Designing a minibinder against a flavodoxin

The target is flavodoxin from Neobacillus notoginsengisoli, a member of a family of small electron carriers. The binding site spans a strand and neighbouring helices and loops, mixing hydrophobic side chains with charged ones.

Target sequence: MGLMNYNIAIIYTSVTGNTKDLAEHLCSCFEENGQFPILYDISKFPFSEIERFHVVIIATYTWGNGDIPASMQPLYDAFEQQNTKSIITGVAGTGDSFYPSFCGAVDAFRDMLYVKSTLAATLKIELAPQESDIPRCRLFAKSILKRLEKELFQKQLES

Starting binder sequence: MSKKSKKKRKKRRKRQKEALEFYEEIVDLLDEAENAEEFKKLMEEFRKKHGWTKKELIEKHEKYKEYMPFDGGDKYFKQLLEEEQ

The predicted pose of the binder on its target:
């Protein structure tokens, strides 16, 4: 454990504001643990620099029948094309559980990130985040940091 | 929002609260245990403390795991299920 400042990106895409709100709640949860992520609208994320982050958190909504939004495709592709295996990742998303493909974008990112990164947490939120969702957001952040600590400790043992 | 959608969302939020309550102590046990054997012993104490059968414990995990951002000891639960068959 430590109060080191890790390079953490929280990258979101949002239409109605629900997913931006989720990203902001996640940012606050990391701040409760002494970490200060950079919050990026996907349109402003520097994709060429993705490998410089210890942690990348994706906050996405779901499009159509379970698809990732078009705005998120470049991020999906960046993970497929760059050297991202050692990056600790998490994916959180908003959706409507009334529909069969509830948060399908989270599932799509989860499956890819499991292979292309060190995936540590996933979270599905119904519509706009509510106060009752905050405990799970806190657990999401703690799971990410616990995995990062584990991976850094393992590297020390190997050096 | 329809009455049907409102009822479904209320049920989901109730399940979310139940899942948090179920995993509250298990997370601490996962952090405390140094290995799988120690975790198994701690989980038996936890199960008995709550008066649950092994079948009930497994069923709770299967019901609630989808609401959590972590796997919640899924390997342990799969192993417990195999032992009970």
């Amino acid at each position: 454990m430590g109060l080191m400042n890790y390079n953490i990106a929280i990258i979101y895409t949002s239409v109605t504001g629900n997913t931006k709100d989720l990203a902001e709640h996640l940012c606050s949860c990391f701040e409760e643990n002494g970490q200060f992520p950079i919050l990026y609208d996907i349109s402003k994320f520097p994709f060429s620099e993705i490998e410089r982050f210890h942690v990348v958190i994706i906050a996405t909504y779901t499009w159509g029948n379970g698809d990732i939004p078009a705005s998120m495709q470049p991020l999906y592709d960046a993970f497929e094309q760059q050297n991202t295996k050692s990056i600790i990742t998490g994916v959180a998303g908003t959706g409507d559980s009334f529909y069969p493909s509830f948060c399908g974008a989270v599932d799509a990112f989860r499956d890819m990130l499991y292979v292309k990164s060190t995936l540590a947490a996933t979270l599905k939120i119904e519509l706009a985040p509510q106060e009752s969702d905050i405990p799970r957001c806190r657990l999401f952040a703690k799971s990410i940091l616990k995995r990062l600590e584990k991976e850094l400790f393992q590297k020390q043992l190997e050096s | 929002m329809s009455k049907k959608s409102k009822k479904k969302r209320k049920k989901r939020r109730k399940r979310q609260k139940e899942a948090l309550e179920f995993y509250e102590e298990i997370v601490d046990l996962l952090d405390e245990a140094e290995n799988a054997e120690e975790f198994k012993k701690l989980m038996e104490e936890f199960r008995k403390k709550h008066g649950w059968t092994k079948k009930e414990l497994i069923e709770k995990h299967e019901k609630y795991k989808e609401y959590m951002p972590f796997d919640g000891g899924d390997k342990y639960f799969k192993q417990l299920l195999e032992e009970e068959q």

The binder has 85 residues, and every residue numbered above 85 here belongs to the target. All structures and outcomes come from computational prediction, with nothing measured in the laboratory. Each candidate is made from, and compared with, the best design so far, called the parent sequence.

Problem: What does D74E, in binder helix 4, do?

Solution: Computed binding goes down sharply, and the candidate cannot be placed reliably on the target. D74 has no consistent target contact, so the contacts do not explain the loss. The parent sequence stays.

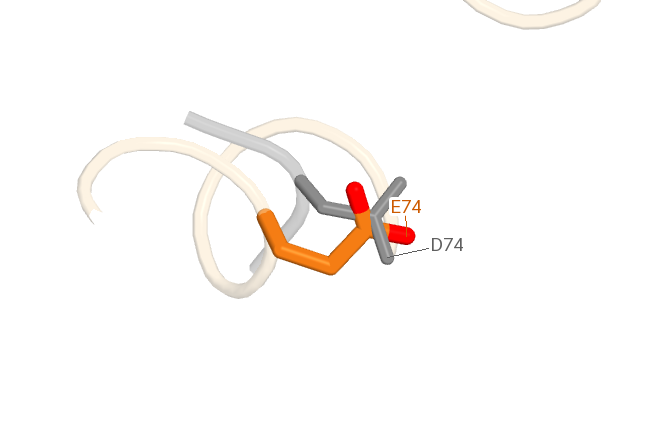
D74E overlaid on the parent pose, with the old side chain gray and the new one orange; target residues, blue in close-ups, are too distant to appear. Only one of the repeated predictions is pictured each time, with dashes for its possible hydrogen bonds; only those that persist from model to model count as bonds in the text.

Problem: How does R13Q, in helix 1, fare?

Solution: The predicted effect is strongly negative. R13 rests against target Q130, hydrogen bonds to S132 and forms a salt bridge with D133, whereas the candidate has no dependable pose. Neutral glutamine cannot keep the salt bridge, which may help anchor this starting arrangement. R13 is retained.

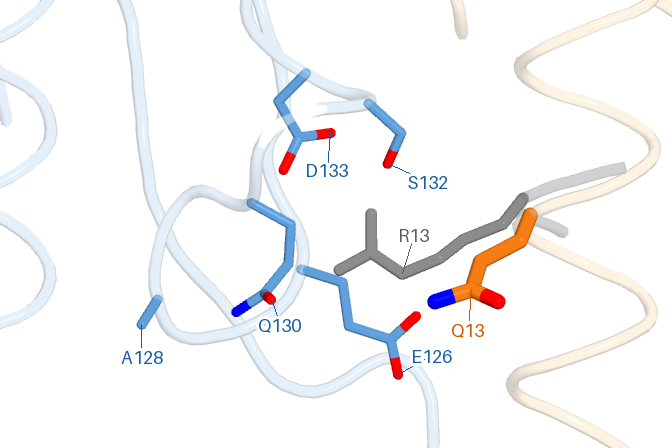
R13Q with target Q130, S132 and D133.

Problem: What follows from P69A, in the loop after helix 3?

Solution: Computed binding goes up, and this candidate becomes the parent sequence. Alanine gives up proline's packing on target L139 and F140, but keeps the backbone hydrogen bond with T122 and adds a second. Unlike proline, it has a backbone NH to donate, which may explain the gain. The pose also shifts: binder R12 gains a salt bridge with target E126 and L20 reaches L139, while K8 and R9 lose contacts.

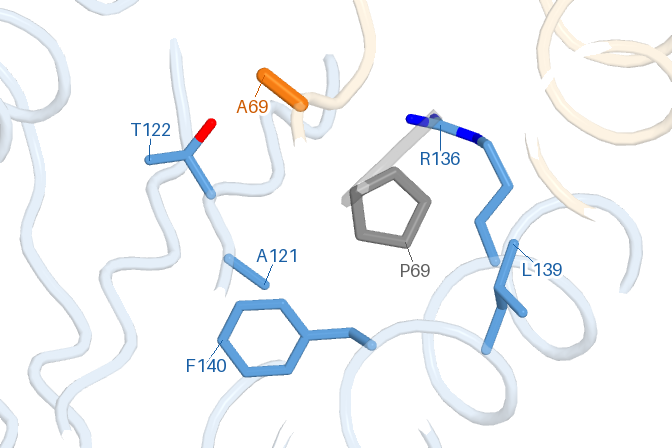
P69A with target T122, L139 and F140.

Problem: What happens with K75F, in helix 4?

Solution: It is predicted to weaken binding greatly and is dropped. K75 lies against target Y114, but phenylalanine finds no lasting contact, despite the nearby aromatic ring. Binder D31 also loses its backbone hydrogen bond to K150.

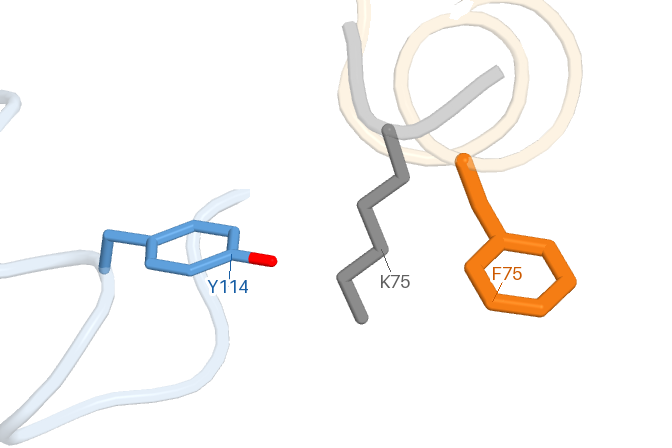
K75F with target Y114.

Problem: What is the effect of A33L, in the loop after helix 1?

Solution: Computed binding falls steeply, so alanine stays. The A33 backbone hydrogen bonds to target K150; with leucine, the binder's placement becomes uncertain. A backbone contact alone does not explain this sensitivity to the side chain.

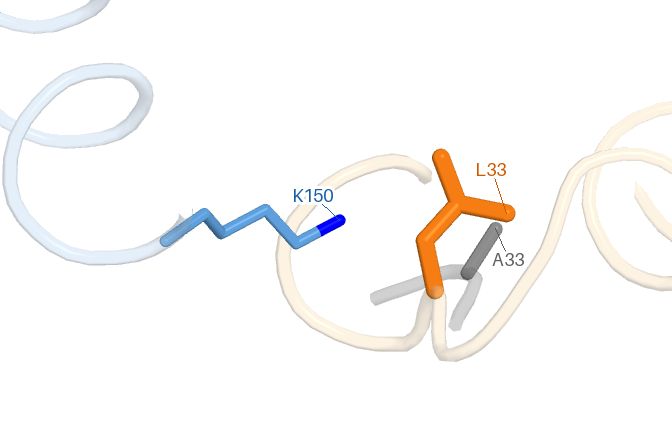
A33L overlaid on the parent pose, with target K150.

Problem: How does Y67V, in helix 3, compare?

Solution: The predicted effect is large and negative, and Y67 stays. Its backbone hydrogen bonds to target K124 and R136, which valine only grazes. Nearby M68 and F70 lose packing on L123 and L139, although R9 gains a salt bridge with E126. Valine branches close to the backbone and may distort this segment.

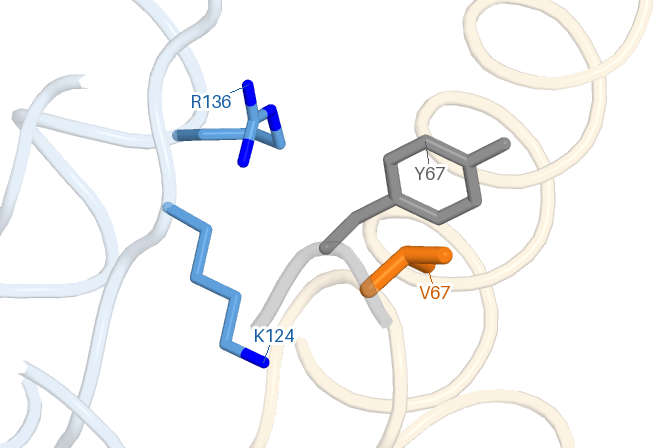
Y67V with target K124 and R136.

Problem: What do the loop substitution A33S and E66D, in helix 3, do together?

Solution: Computed binding drops sharply, and neither is kept. S33 preserves the backbone bond to K150, and position 66 remains marginally in touch with F102 and K124. Elsewhere, binder V27, D28 and D31 lose contacts with target S143, K142 and K150. The end of helix 1 may loosen, but neither substitution can be singled out.

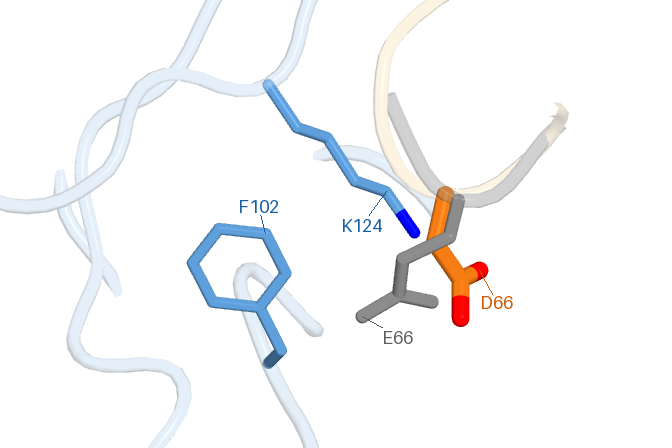
E66D with target F102 and K124.

Problem: What does the charge reversal D28K, in helix 1, do?

Solution: It is predicted to weaken binding severely and is discarded. D28 forms salt bridges with target K142 and K146. Lysine holds no target contact, probably because like charges repel, and binder V27 and D31 lose contacts too.

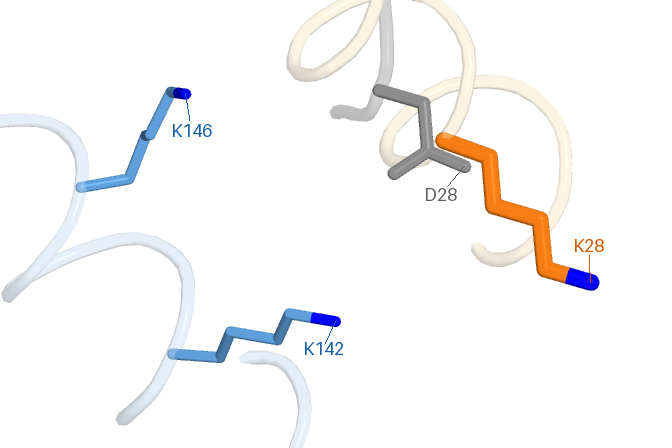
D28K with target K142 and K146.

Problem: How does the loop substitution A33Y fare?

Solution: Computed binding goes down, leaving the parent sequence in place. Tyrosine packs against and hydrogen bonds to target K150, but the backbones of binder L30 and D31 lose their bonds to that lysine. It costs less than leucine does, so size alone seems not to explain the preference for alanine.

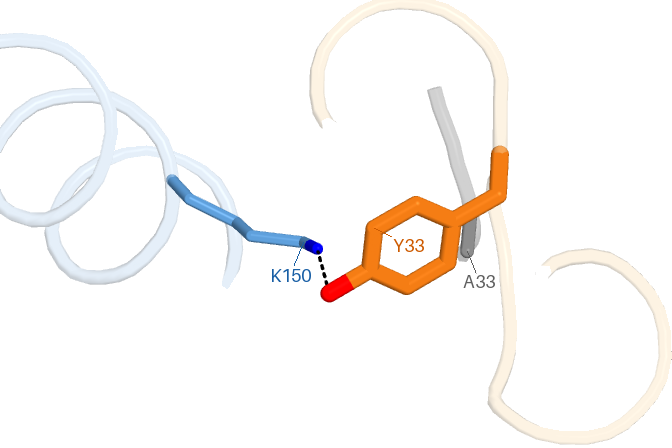
A33Y with target K150.

Problem: What comes of G72H, in helix 4?

Solution: The predicted effect is negative, so glycine stays. G72 has no regular partner, while histidine touches and hydrogen bonds to target R147. However, binder D71 loses its packing on A120, suggesting that the added side chain disturbs its neighbour's fit.

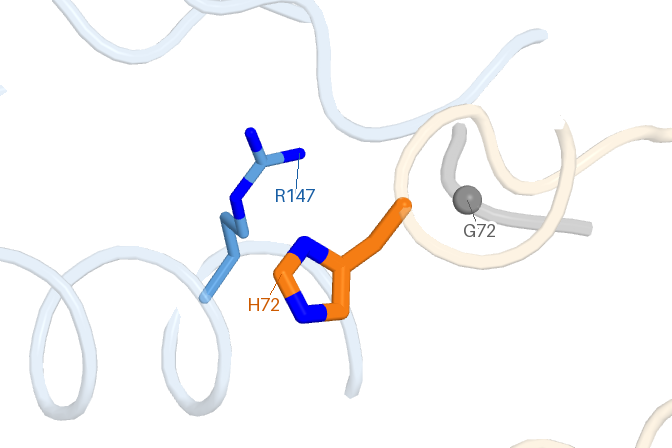
G72H with target R147.

Problem: What does E66K, in helix 3, do?

Solution: It is predicted to weaken binding and is not kept. Both side chains only brush target F102 and K124. The contacts show no cause, though repulsion between the new lysine and K124 is plausible.

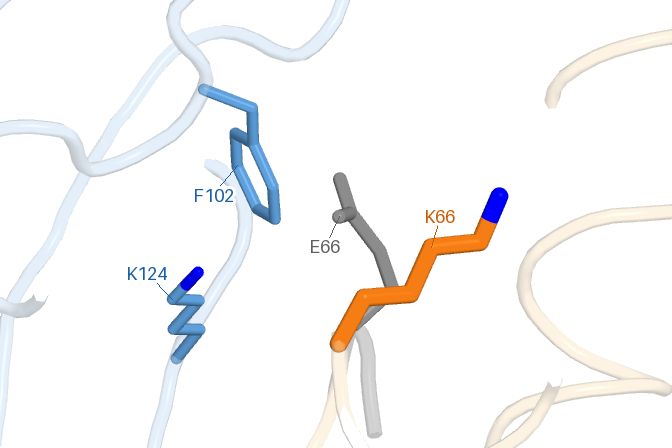
E66K with target F102 and K124.

Problem: What happens with Y67H, in the same helix?

Solution: Computed binding goes down, and tyrosine is retained. Histidine preserves the backbone bonds to K124 and R136, so lost contacts do not account for this. The penalty is smaller than for valine, hinting that an aromatic ring helps position the backbone.

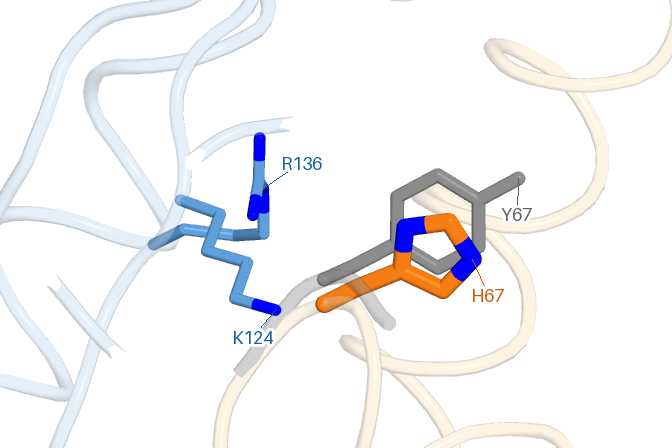
Y67H with target K124 and R136.

Problem: How do Q16E, in helix 1, and D74E, in helix 4, fare together?

Solution: The predicted effect is positive, and both enter the parent sequence. Like glutamine, E16 lies against target R136, but its charge adds a salt bridge, despite the acidic D133 nearby. Binder E66 also gains a salt bridge with K124. Position 74 still has no stable contact. Q16E is the likelier contributor, since D74E alone was unfavorable in the starting design, but no candidate isolates it.

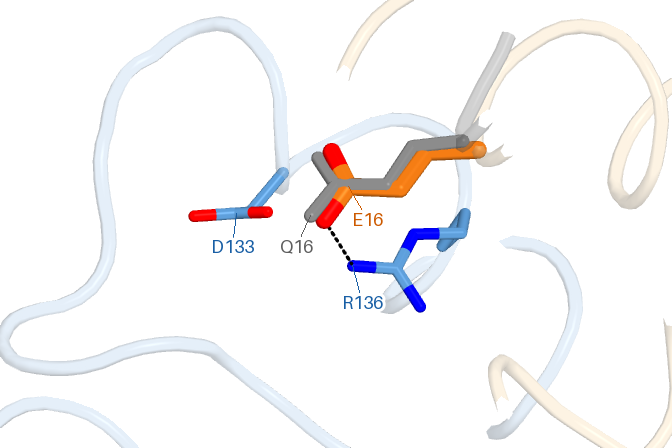
Q16E with target D133 and R136.

Problem: What is the effect of D71P, at the start of helix 4?

Solution: Computed binding goes up sharply, giving a new parent sequence. D71 packs against target Y114 and L119 and shares a backbone hydrogen bond with A120. Proline loses that bond but nestles against all three. Its nonpolar ring probably suits this hydrophobic patch better than a carboxylate, and its rigidity may steady the start of the helix.

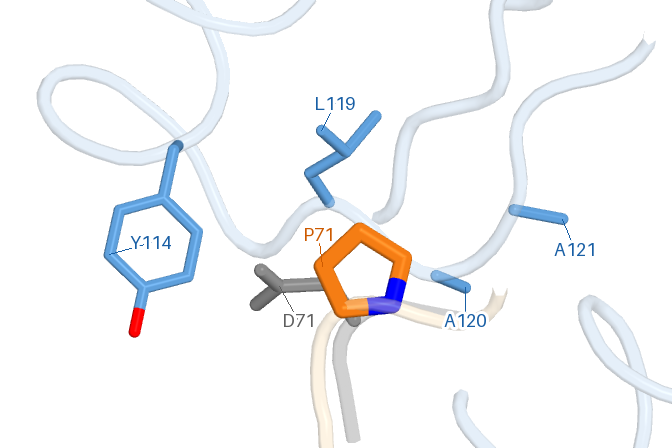
D71P with target Y114, L119, A120 and A121.

Problem: What follows from E24D, in helix 1?

Solution: Computed binding is essentially unchanged, and E24 stays. The shorter aspartate scarcely reaches target L139, which glutamate packs against, and binder D28 switches its salt bridge from K146 to K142. That packing appears dispensable.

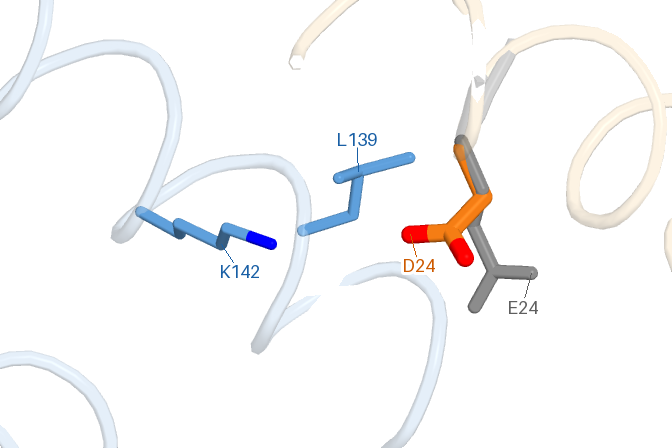
E24D with target L139 and K142.

Problem: How does D28Y, in helix 1, compare?

Solution: The predicted effect is about neutral, so the parent sequence stands. Tyrosine loses the salt bridge to K146 and makes no lasting replacement. Set beside D28K, in an earlier parent sequence, this suggests that avoiding positive charge matters more here than keeping the bridge.

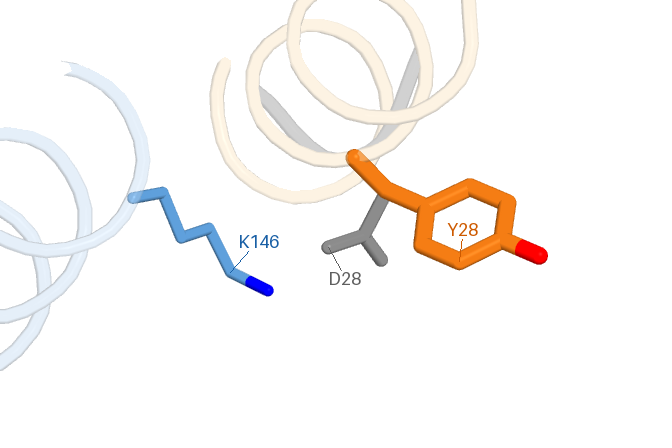
D28Y with target K146.

Problem: What do R13E, in helix 1, and E34F, in the following loop, do together?

Solution: Computed binding stays about level, and neither is carried forward. R13 now hardly reaches target S132, to which glutamate hydrogen bonds, and position 34 has little contact with K150 either way. Binder E66 also ceases to sit near the like-charged D107. R13 has already lost its starting salt bridge, which may explain the contrast with R13Q, though the two substitutions could offset each other.

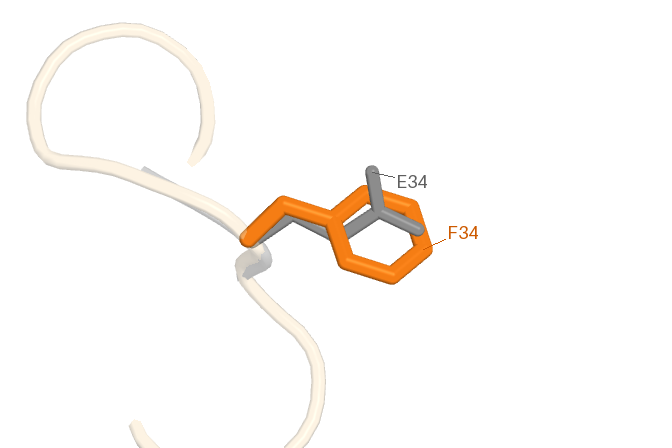
E34F, with no target residue near enough to be drawn.

The best design carries Q16E, P69A, D71P and D74E. Its modelled interface is confident, and its computed binding is far above that of the start.

Final binder sequence: MSKKSKKKRKKRRKREKEALEFYEEIVDLLDEAENAEEFKKLMEEFRKKHGWTKKELIEKHEKYKEYMAFPGGEKYFKQLLEEEQ

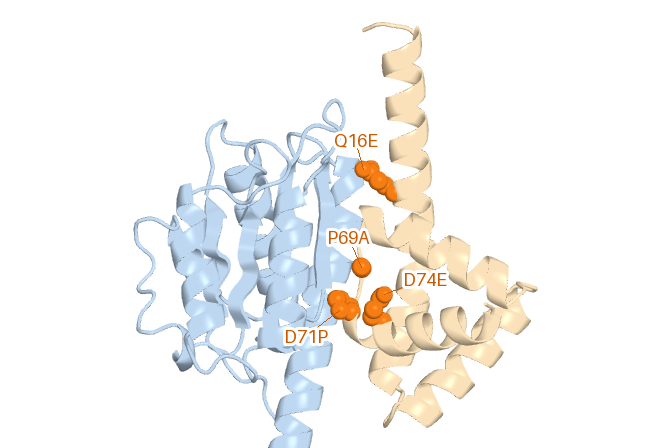
The final complex, with the target pale blue, the binder pale orange and the substituted side chains as orange spheres.

Against this target, the predictions favor a binder segment at positions 67 to 71 that follows the target strand, making backbone hydrogen bonds to T122 and K124. They prefer tyrosine at 67, alanine at 69 and proline at 71 against Y114, L119 and A120. Hydrophobic M68 and F70, with L20 and V27 from helix 1, surround target L139 in the model, although no candidate varies them.

Around that core, the favored design has acidic side chains at 16 and 66, facing target R136 and K124, and alanine at 33, where the binder backbone holds K150. The predictions disfavor lysine at 28 or 66, histidine in place of G72, and phenylalanine in place of K75. They also suggest that a new side-chain contact is a poor trade when it displaces the backbone bonds or packing of its neighbours.